Interviewer: A leucine sits among charged residues on a loop of our target, a bacterial cupin type-2 domain-containing protein. The target sequence is: MEIKVKNLQTALSAIDAYWSPAILASLNGQDVRIAKLKGEFPWHQHDNEDELFFVIKGHLFIDLEAETLDLKEGELVVIPRGTQHRPRSLEEVHILLFEPSGTLNTGNTTNEFTKKELKDLR

The binder is a nanobody, numbered sequentially like the target, and starts as: EVQLVESGGGVVQPGGSLRLSCAASGFTFSSAMMAWYRQAAGIERELIASIFYSGGTYYVDSVKGRFTISRDNSENTMYLQMNSLRAEDTGLYYCARLGSVGTLKDYWGQGTLVTVSS

Co-folded model of the target and the binder:
Amino acid sequence: MEIKVKNLQTALSAIDAYWSPAILASLNGQDVRIAKLKGEFPWHQHDNEDELFFVIKGHLFIDLEAETLDLKEGELVVIPRGTQHRPRSLEEVHILLFEPSGTLNTGNTTNEFTKKELKDLR
Amino acid sequence: EVQLVESGGGVVQPGGSLRLSCAASGFTFSSAMMAWYRQAAGIERELIASIFYSGGTYYVDSVKGRFTISRDNSENTMYLQMNSLRAEDTGLYYCARLGSVGTLKDYWGQGTLVTVSS
């Protein structure tokens, strides 16, 4: 296994579409993924996966059924499995995700946002 | 191809009202985040109101309570109702489609001019 240093800015420069996570690294059966977001993602949940959201740059809102989380640059949250949520932003936001490999971005639903194959930046 | 065509601009007195329309085509309007931006002379284009595809809205403080953004998904049209207009509301108003799936590109109309003067 080759040990590679990853640079977030370089990796983000390879992202060419909103809502399209790319795999940056994998460890312990989980992926570190990066994405650019803008607009509103559909409500969804992950039956079997917890999901970490970390804001690299910008301002992310995550709607939950009872409240809205407000994440600024440098902040993170773990969305537990079974939790309905909807990420959204007014402006472009850059995020890092940490979640089990194979986690589908739309969770338990399939729609126009679903990405079954992810760009591989490992 | 994405097309956004604004209409409804004009000259109005302070305190007056205008309703802007943005006719959209070339994409699935009902799943798009839409916005109005404003550009005054010598100033960069600024966001004034956004509407998410779910119907949620955002307004900058300077227009909150006076402007109302709305959408009609059956007509593929977004609106901006502007009430209690002020001289500082003068500018070129742009319709925008933001956050497109499958690209990083935002899309813009040609703009419609609003002039608030006595």

How do they meet?

Designer: All structures and binding outcomes here are computed estimates, and none has been measured. That leucine, target Leu90, lies against binder Met33 in CDR1 and Phe52 and Tyr58 in CDR2. CDR2 also hydrogen-bonds to target Glu40, while CDR3 reaches target Tyr18, Lys38 and Phe113. Each candidate is compared with the template, the best design so far.

Interviewer: What does S54D+Y58K do in CDR2?

Designer: Binder Ser54 hydrogen-bonds to target Glu40 and Arg86, and Tyr58 covers target Leu90. Predicted affinity falls, with no reliable pose. Aspartate may repel Glu40, but either replacement could be responsible.

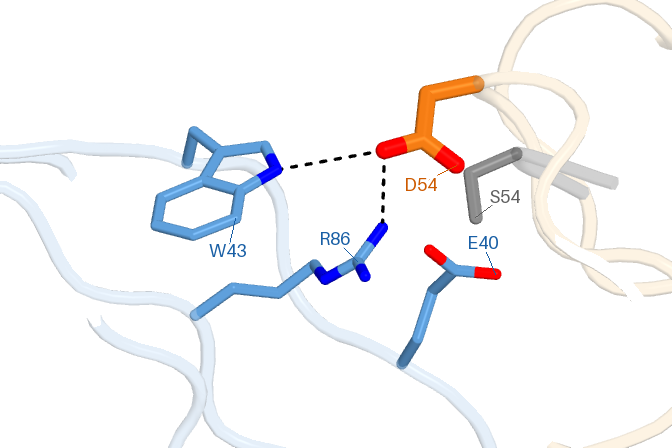
S54D is shown near target Glu40, Trp43 and Arg86, with the old side chain gray, the new one orange and target residues blue. In every panel, a dashed line is a polar contact in that particular model; some don't hold up in repeat predictions, and the text doesn't count them.

Interviewer: In CDR3, Thr103 makes a backbone-to-backbone hydrogen bond with target Tyr18. What about T103F?

Designer: Predicted affinity falls sharply, and the binder's placement is uncertain. Phenylalanine has the same backbone groups, so its bulk may keep them from pairing.

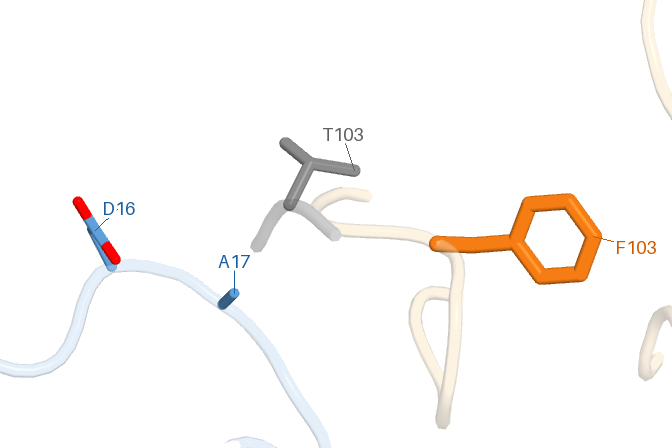
T103F is laid onto the template's pose beside target Asp16 and Ala17.

Interviewer: And Y53A+L104E?

Designer: Tyr53 in CDR2 packs against and hydrogen-bonds to target Glu40 and Phe41. Leu104 in CDR3 rests on target Asp16, Ala17, Tyr18 and Lys36. The pair brings a large fall in predicted affinity and no dependable pose. Burying a carboxylate near Asp16 is a plausible cost.

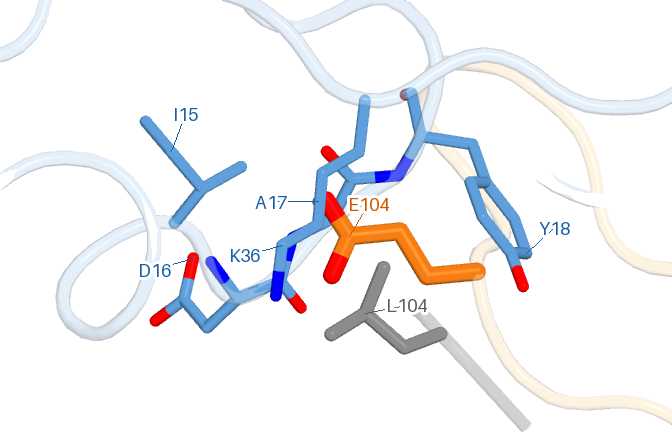
L104E is overlaid on the template's pose near target Asp16, Tyr18 and Lys36.

Interviewer: How does S100Y+T103M fare?

Designer: Ser100 in CDR3 only grazes target Tyr18, the backbone partner of binder Thr103. Predicted affinity falls steeply. No clear pose emerges, though the larger side chains might crowd the loop.

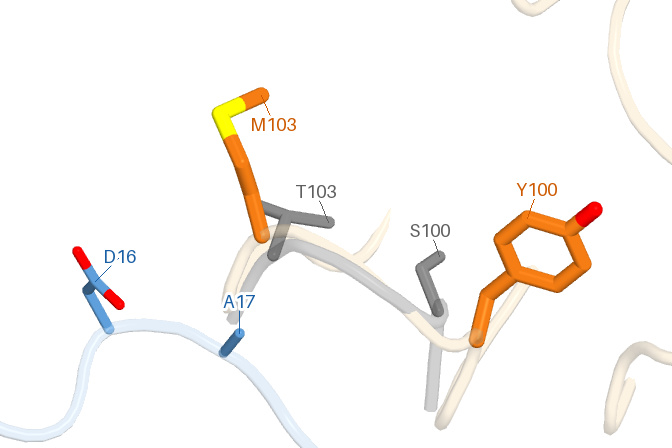
S100Y+T103M appears with target Asp16 and Ala17.

Interviewer: Y53K+T103L changes the ring against target Glu40 and Phe41, and the threonine paired with target Tyr18. What follows?

Designer: A large fall in predicted affinity, with the geometry unresolved. Lysine might seem suited to Glu40, but any attraction apparently fails to offset the pair's costs.

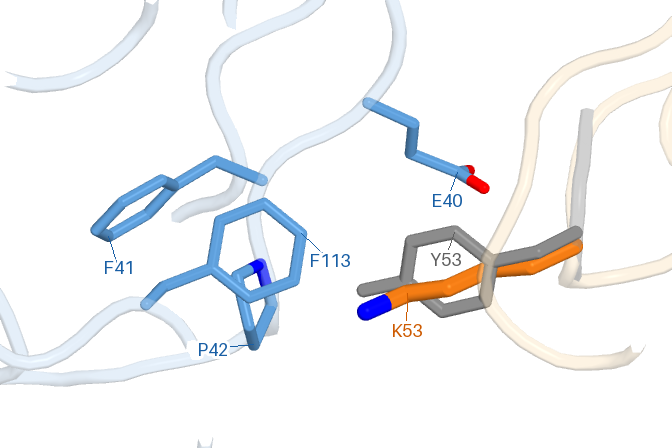
Y53K is laid onto the template's pose near target Glu40, Phe41 and Pro42.

Interviewer: What about Y58E+V101S?

Designer: Tyr58 lies on target Leu90, and Val101 in CDR3 on target Phe113. Predicted affinity falls a long way. There is no trustworthy pose, but both replacements put polar groups against hydrophobic partners, which probably weakens packing.

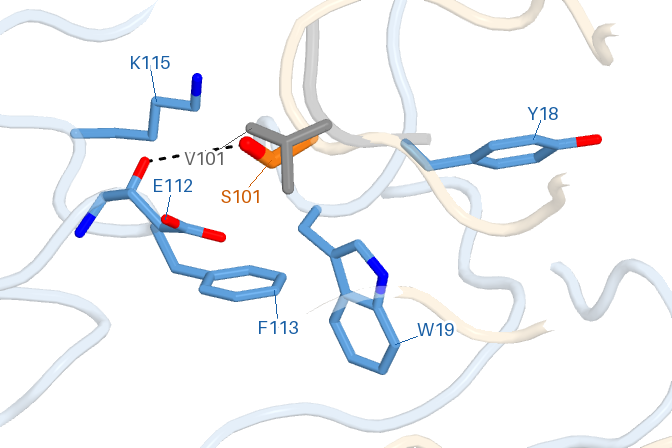
V101S is shown with target Tyr18, Trp19 and Phe113.

Interviewer: And M33L+D106E?

Designer: Met33 touches target Gly39 and Leu90, while Asp106 in CDR3 forms a salt bridge with target Lys38. Predicted affinity rises, and this becomes the template. Leu33 packs against Lys38 and Gly39, Glu106 keeps the bridge, and binder Ser31 gains contact with target Phe113. Binder Tyr53 loses its backbone bond to Glu40, and binder Leu98 leaves Lys38. A less flexible hydrophobe or a longer acid may fit better, but their effects are not separated.

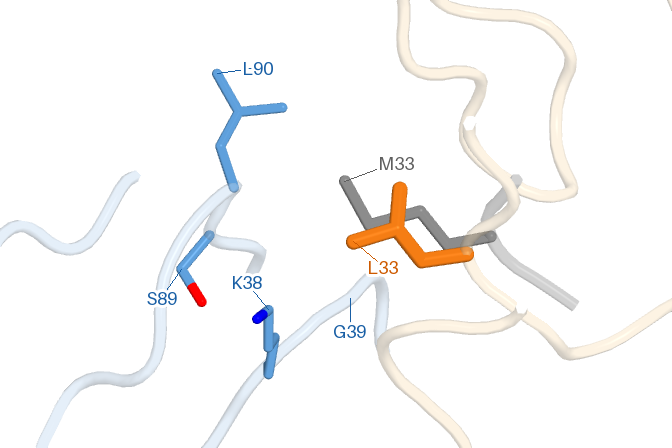
M33L appears beside target Lys38, Gly39 and Leu90.

Interviewer: What happens with G56L+S100T?

Designer: Gly56 in CDR2 has no steady partner, and Ser100 brushes target Tyr18. Predicted affinity rises, so both replacements join the template. Leu56 lies against target Arg88, Thr100 skims target Tyr18, Trp19 and Lys38, and binder Ser54 loses its bond to target Arg86. Arginine's hydrocarbon stem can support a leucine, which may explain the gain, though Thr100 could contribute.

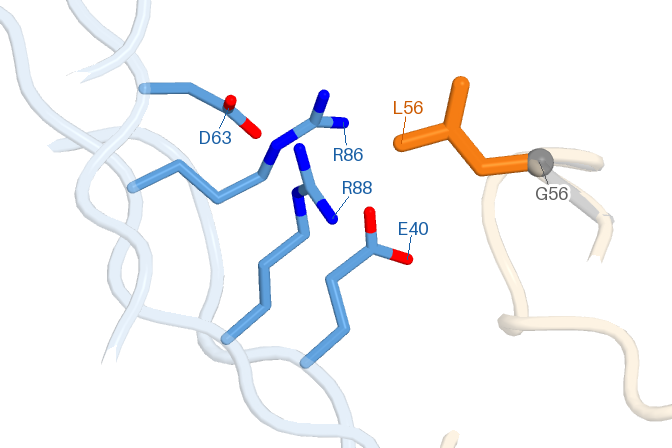
G56L is shown near target Asp63, Arg86 and Arg88.

Interviewer: In this template Leu33 touches target Lys38, Gly39 and Leu90, and Thr103 still pairs with target Tyr18. What does L33Y+T103F give?

Designer: Predicted affinity falls heavily, without a settled pose. T103F alone has a similar effect, so this says little about Tyr33.

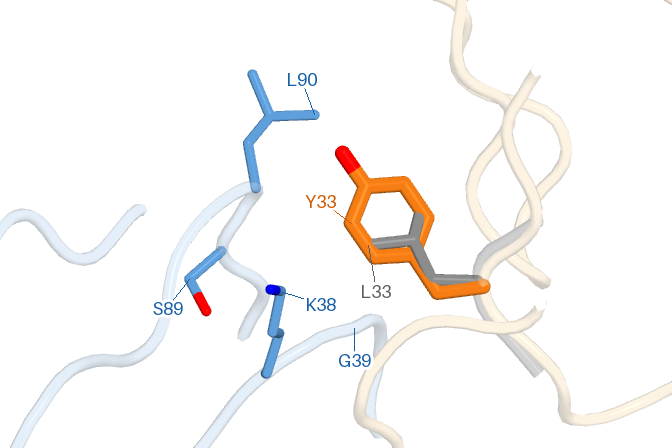
L33Y is overlaid on the template's pose beside target Lys38, Gly39 and Leu90.

Interviewer: And Y58L, replacing the ring on target Leu90?

Designer: Predicted affinity falls. Leu58 still reaches Leu90, but binder Phe52 no longer does. The broad tyrosine ring may help organize this hydrophobic cluster.

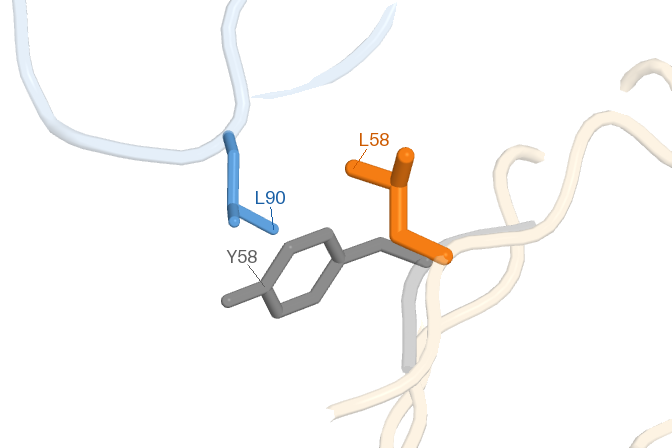
Y58L appears with target Leu90.

Interviewer: Ser50 in CDR2 makes only glancing contact with that same leucine. What about S50F?

Designer: The fall in predicted affinity is large. Phe50 does pack against Leu90, but binder Leu33 loses target Lys38 and Leu90, and binder Thr103 loses its bond to target Tyr18. The ring seems to act as a wedge, gaining a local contact while displacing others.

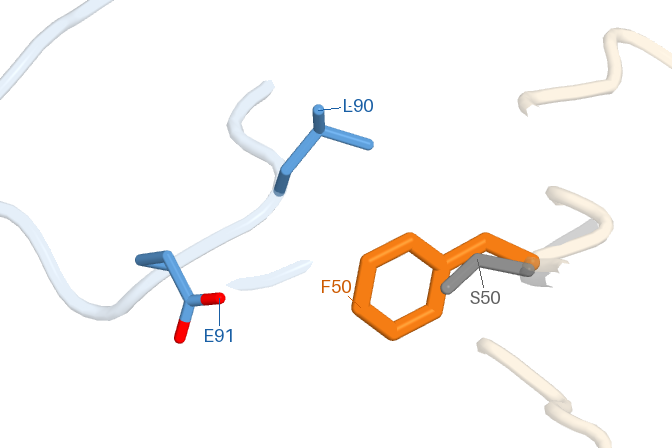
S50F is shown beside target Leu90 and Glu91.

Interviewer: How about L33I+F52I?

Designer: Leu33 meets target Lys38, Gly39 and Leu90, while Phe52 spans target Gly39, Glu40, Arg88, Ser89 and Leu90. Predicted affinity falls sharply, and no pose is convincing. Isoleucine is also hydrophobic, but it branches near the backbone and may be a poor shape for either spot.

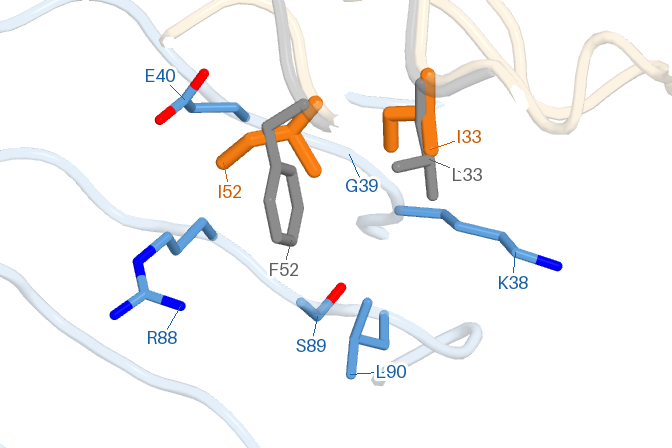
L33I+F52I is laid onto the template's pose near target Gly39, Arg88 and Leu90.

Interviewer: Tyr53 still packs against target Glu40 and bonds to the backbone of target Phe41. What does Y53A do alone?

Designer: Predicted affinity rises, and Ala53 enters the template. It hardly touches Glu40, so the contacts do not explain the gain. The result points to L104E as the likelier problem in Y53A+L104E, although the template differs.

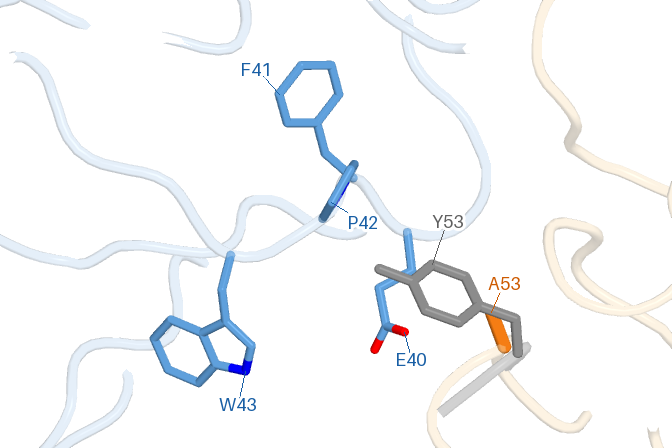
Y53A appears with target Glu40, Phe41 and Trp43.

Interviewer: And T100I+L104E?

Designer: Thr100 lightly touches target Tyr18, Trp19 and Lys38, and Leu104 sits against target Asp16 through Tyr18 and Lys36. Predicted affinity falls far below the template's, with placement uncertain. Suspicion again rests on the glutamate, though it is not isolated.

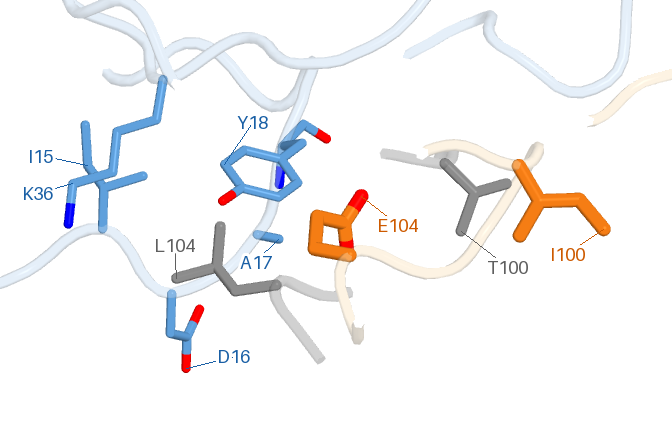
T100I+L104E is shown near target Asp16, Tyr18 and Lys36.

Interviewer: Val101 now contacts target Glu112 and Phe113. What about V101S by itself?

Designer: Predicted affinity falls. Ser101 keeps Phe113 and hydrogen-bonds to target Lys115, but loses Glu112. A bond that competes with water probably cannot repay the lost packing.

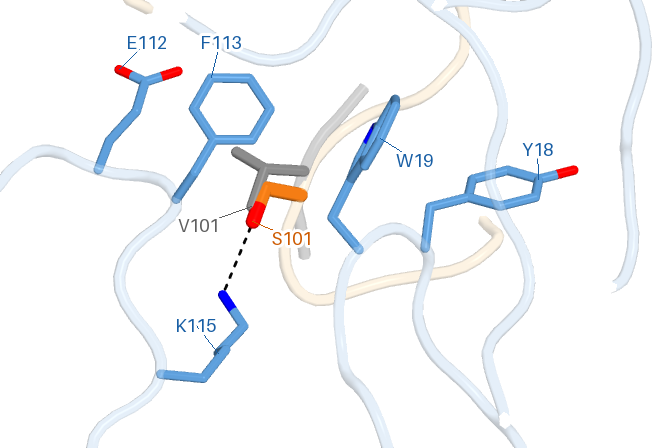
V101S appears beside target Glu112, Phe113 and Lys115.

Interviewer: What does F52P do to the position between the target's Glu40 and Leu90 loops?

Designer: There is a steep fall in predicted affinity and no credible pose. Proline removes the aromatic surface and may also distort CDR2.

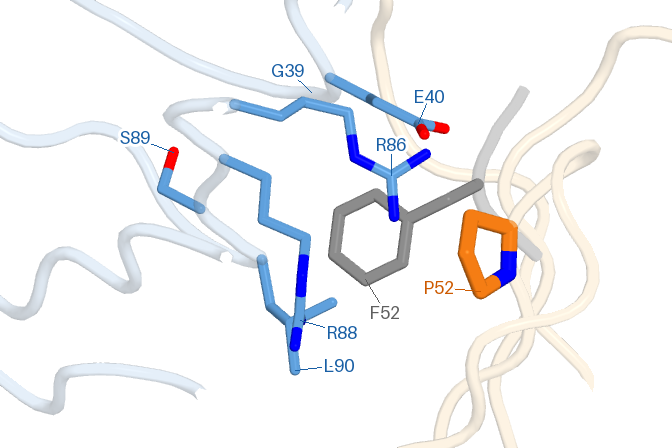
F52P is shown with target Glu40, Arg88 and Leu90.

Interviewer: Ser54 bonds to target Glu40 through both backbone and side chain. And S54G?

Designer: Predicted affinity falls. Only the backbone bond remains, suggesting that the hydroxyl matters, though glycine's flexibility may also cost something.

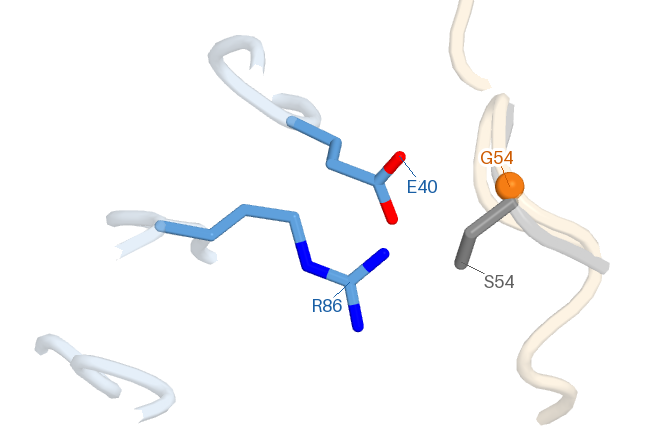
S54G appears near target Glu40 and Arg86.

Interviewer: How does L56T+L104E turn out?

Designer: Leu56 rests on target Arg88, and Leu104 on the patch around target Tyr18. Predicted affinity falls greatly, leaving no reliable contacts to read. Threonine offers less hydrophobic surface, but the fall is common to every candidate carrying L104E, making that the stronger suspect.

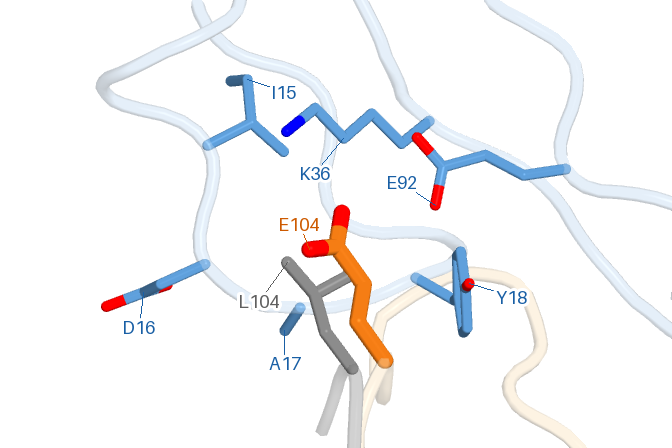
L104E is overlaid on the template's pose near target Asp16, Tyr18, Lys36 and Glu92.

Interviewer: Which design ranks highest overall?

Designer: The one carrying M33L+Y53A+G56L+S100T+D106E, with a confidently modelled interface and predicted affinity far above the start: EVQLVESGGGVVQPGGSLRLSCAASGFTFSSALMAWYRQAAGIERELIASIFASGLTYYVDSVKGRFTISRDNSENTMYLQMNSLRAEDTGLYYCARLGTVGTLKEYWGQGTLVTVSS

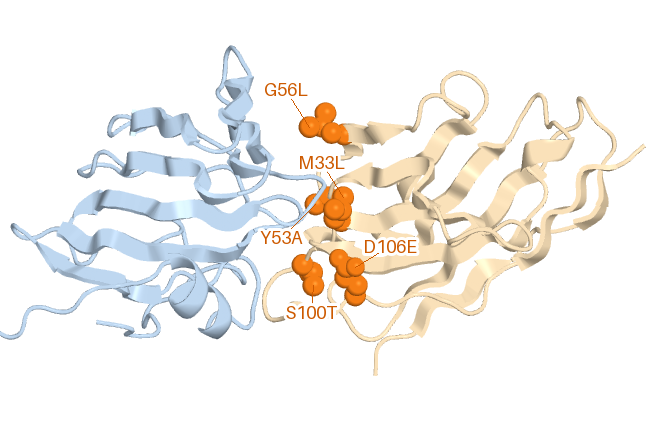
The final complex shows the target in pale blue and the binder in pale orange, with side chains that differ from the start as orange spheres.

Interviewer: So what does this target want from a binder?

Designer: The predictions favor a hydrophobic cluster around target Leu90, made of Leu33 and the aromatic Phe52 and Tyr58, with Leu56 on target Arg88. They prefer small residues at binder positions 50 and 53, and a hydroxyl at 54 for target Glu40. Binder Ser31 and Val101 meet target Glu112 and Phe113. The rest of the CDR3 interface relies on Thr103 pairing with the backbone of target Tyr18, hydrophobic Leu104 beside it, and an acid at 106 for target Lys38.

They argue against bulk at 50, losing the ring at 52 or 58, and serine at 101. Large side chains at 103 and glutamate at 104 also look unfavorable, though that evidence comes mostly from paired replacements.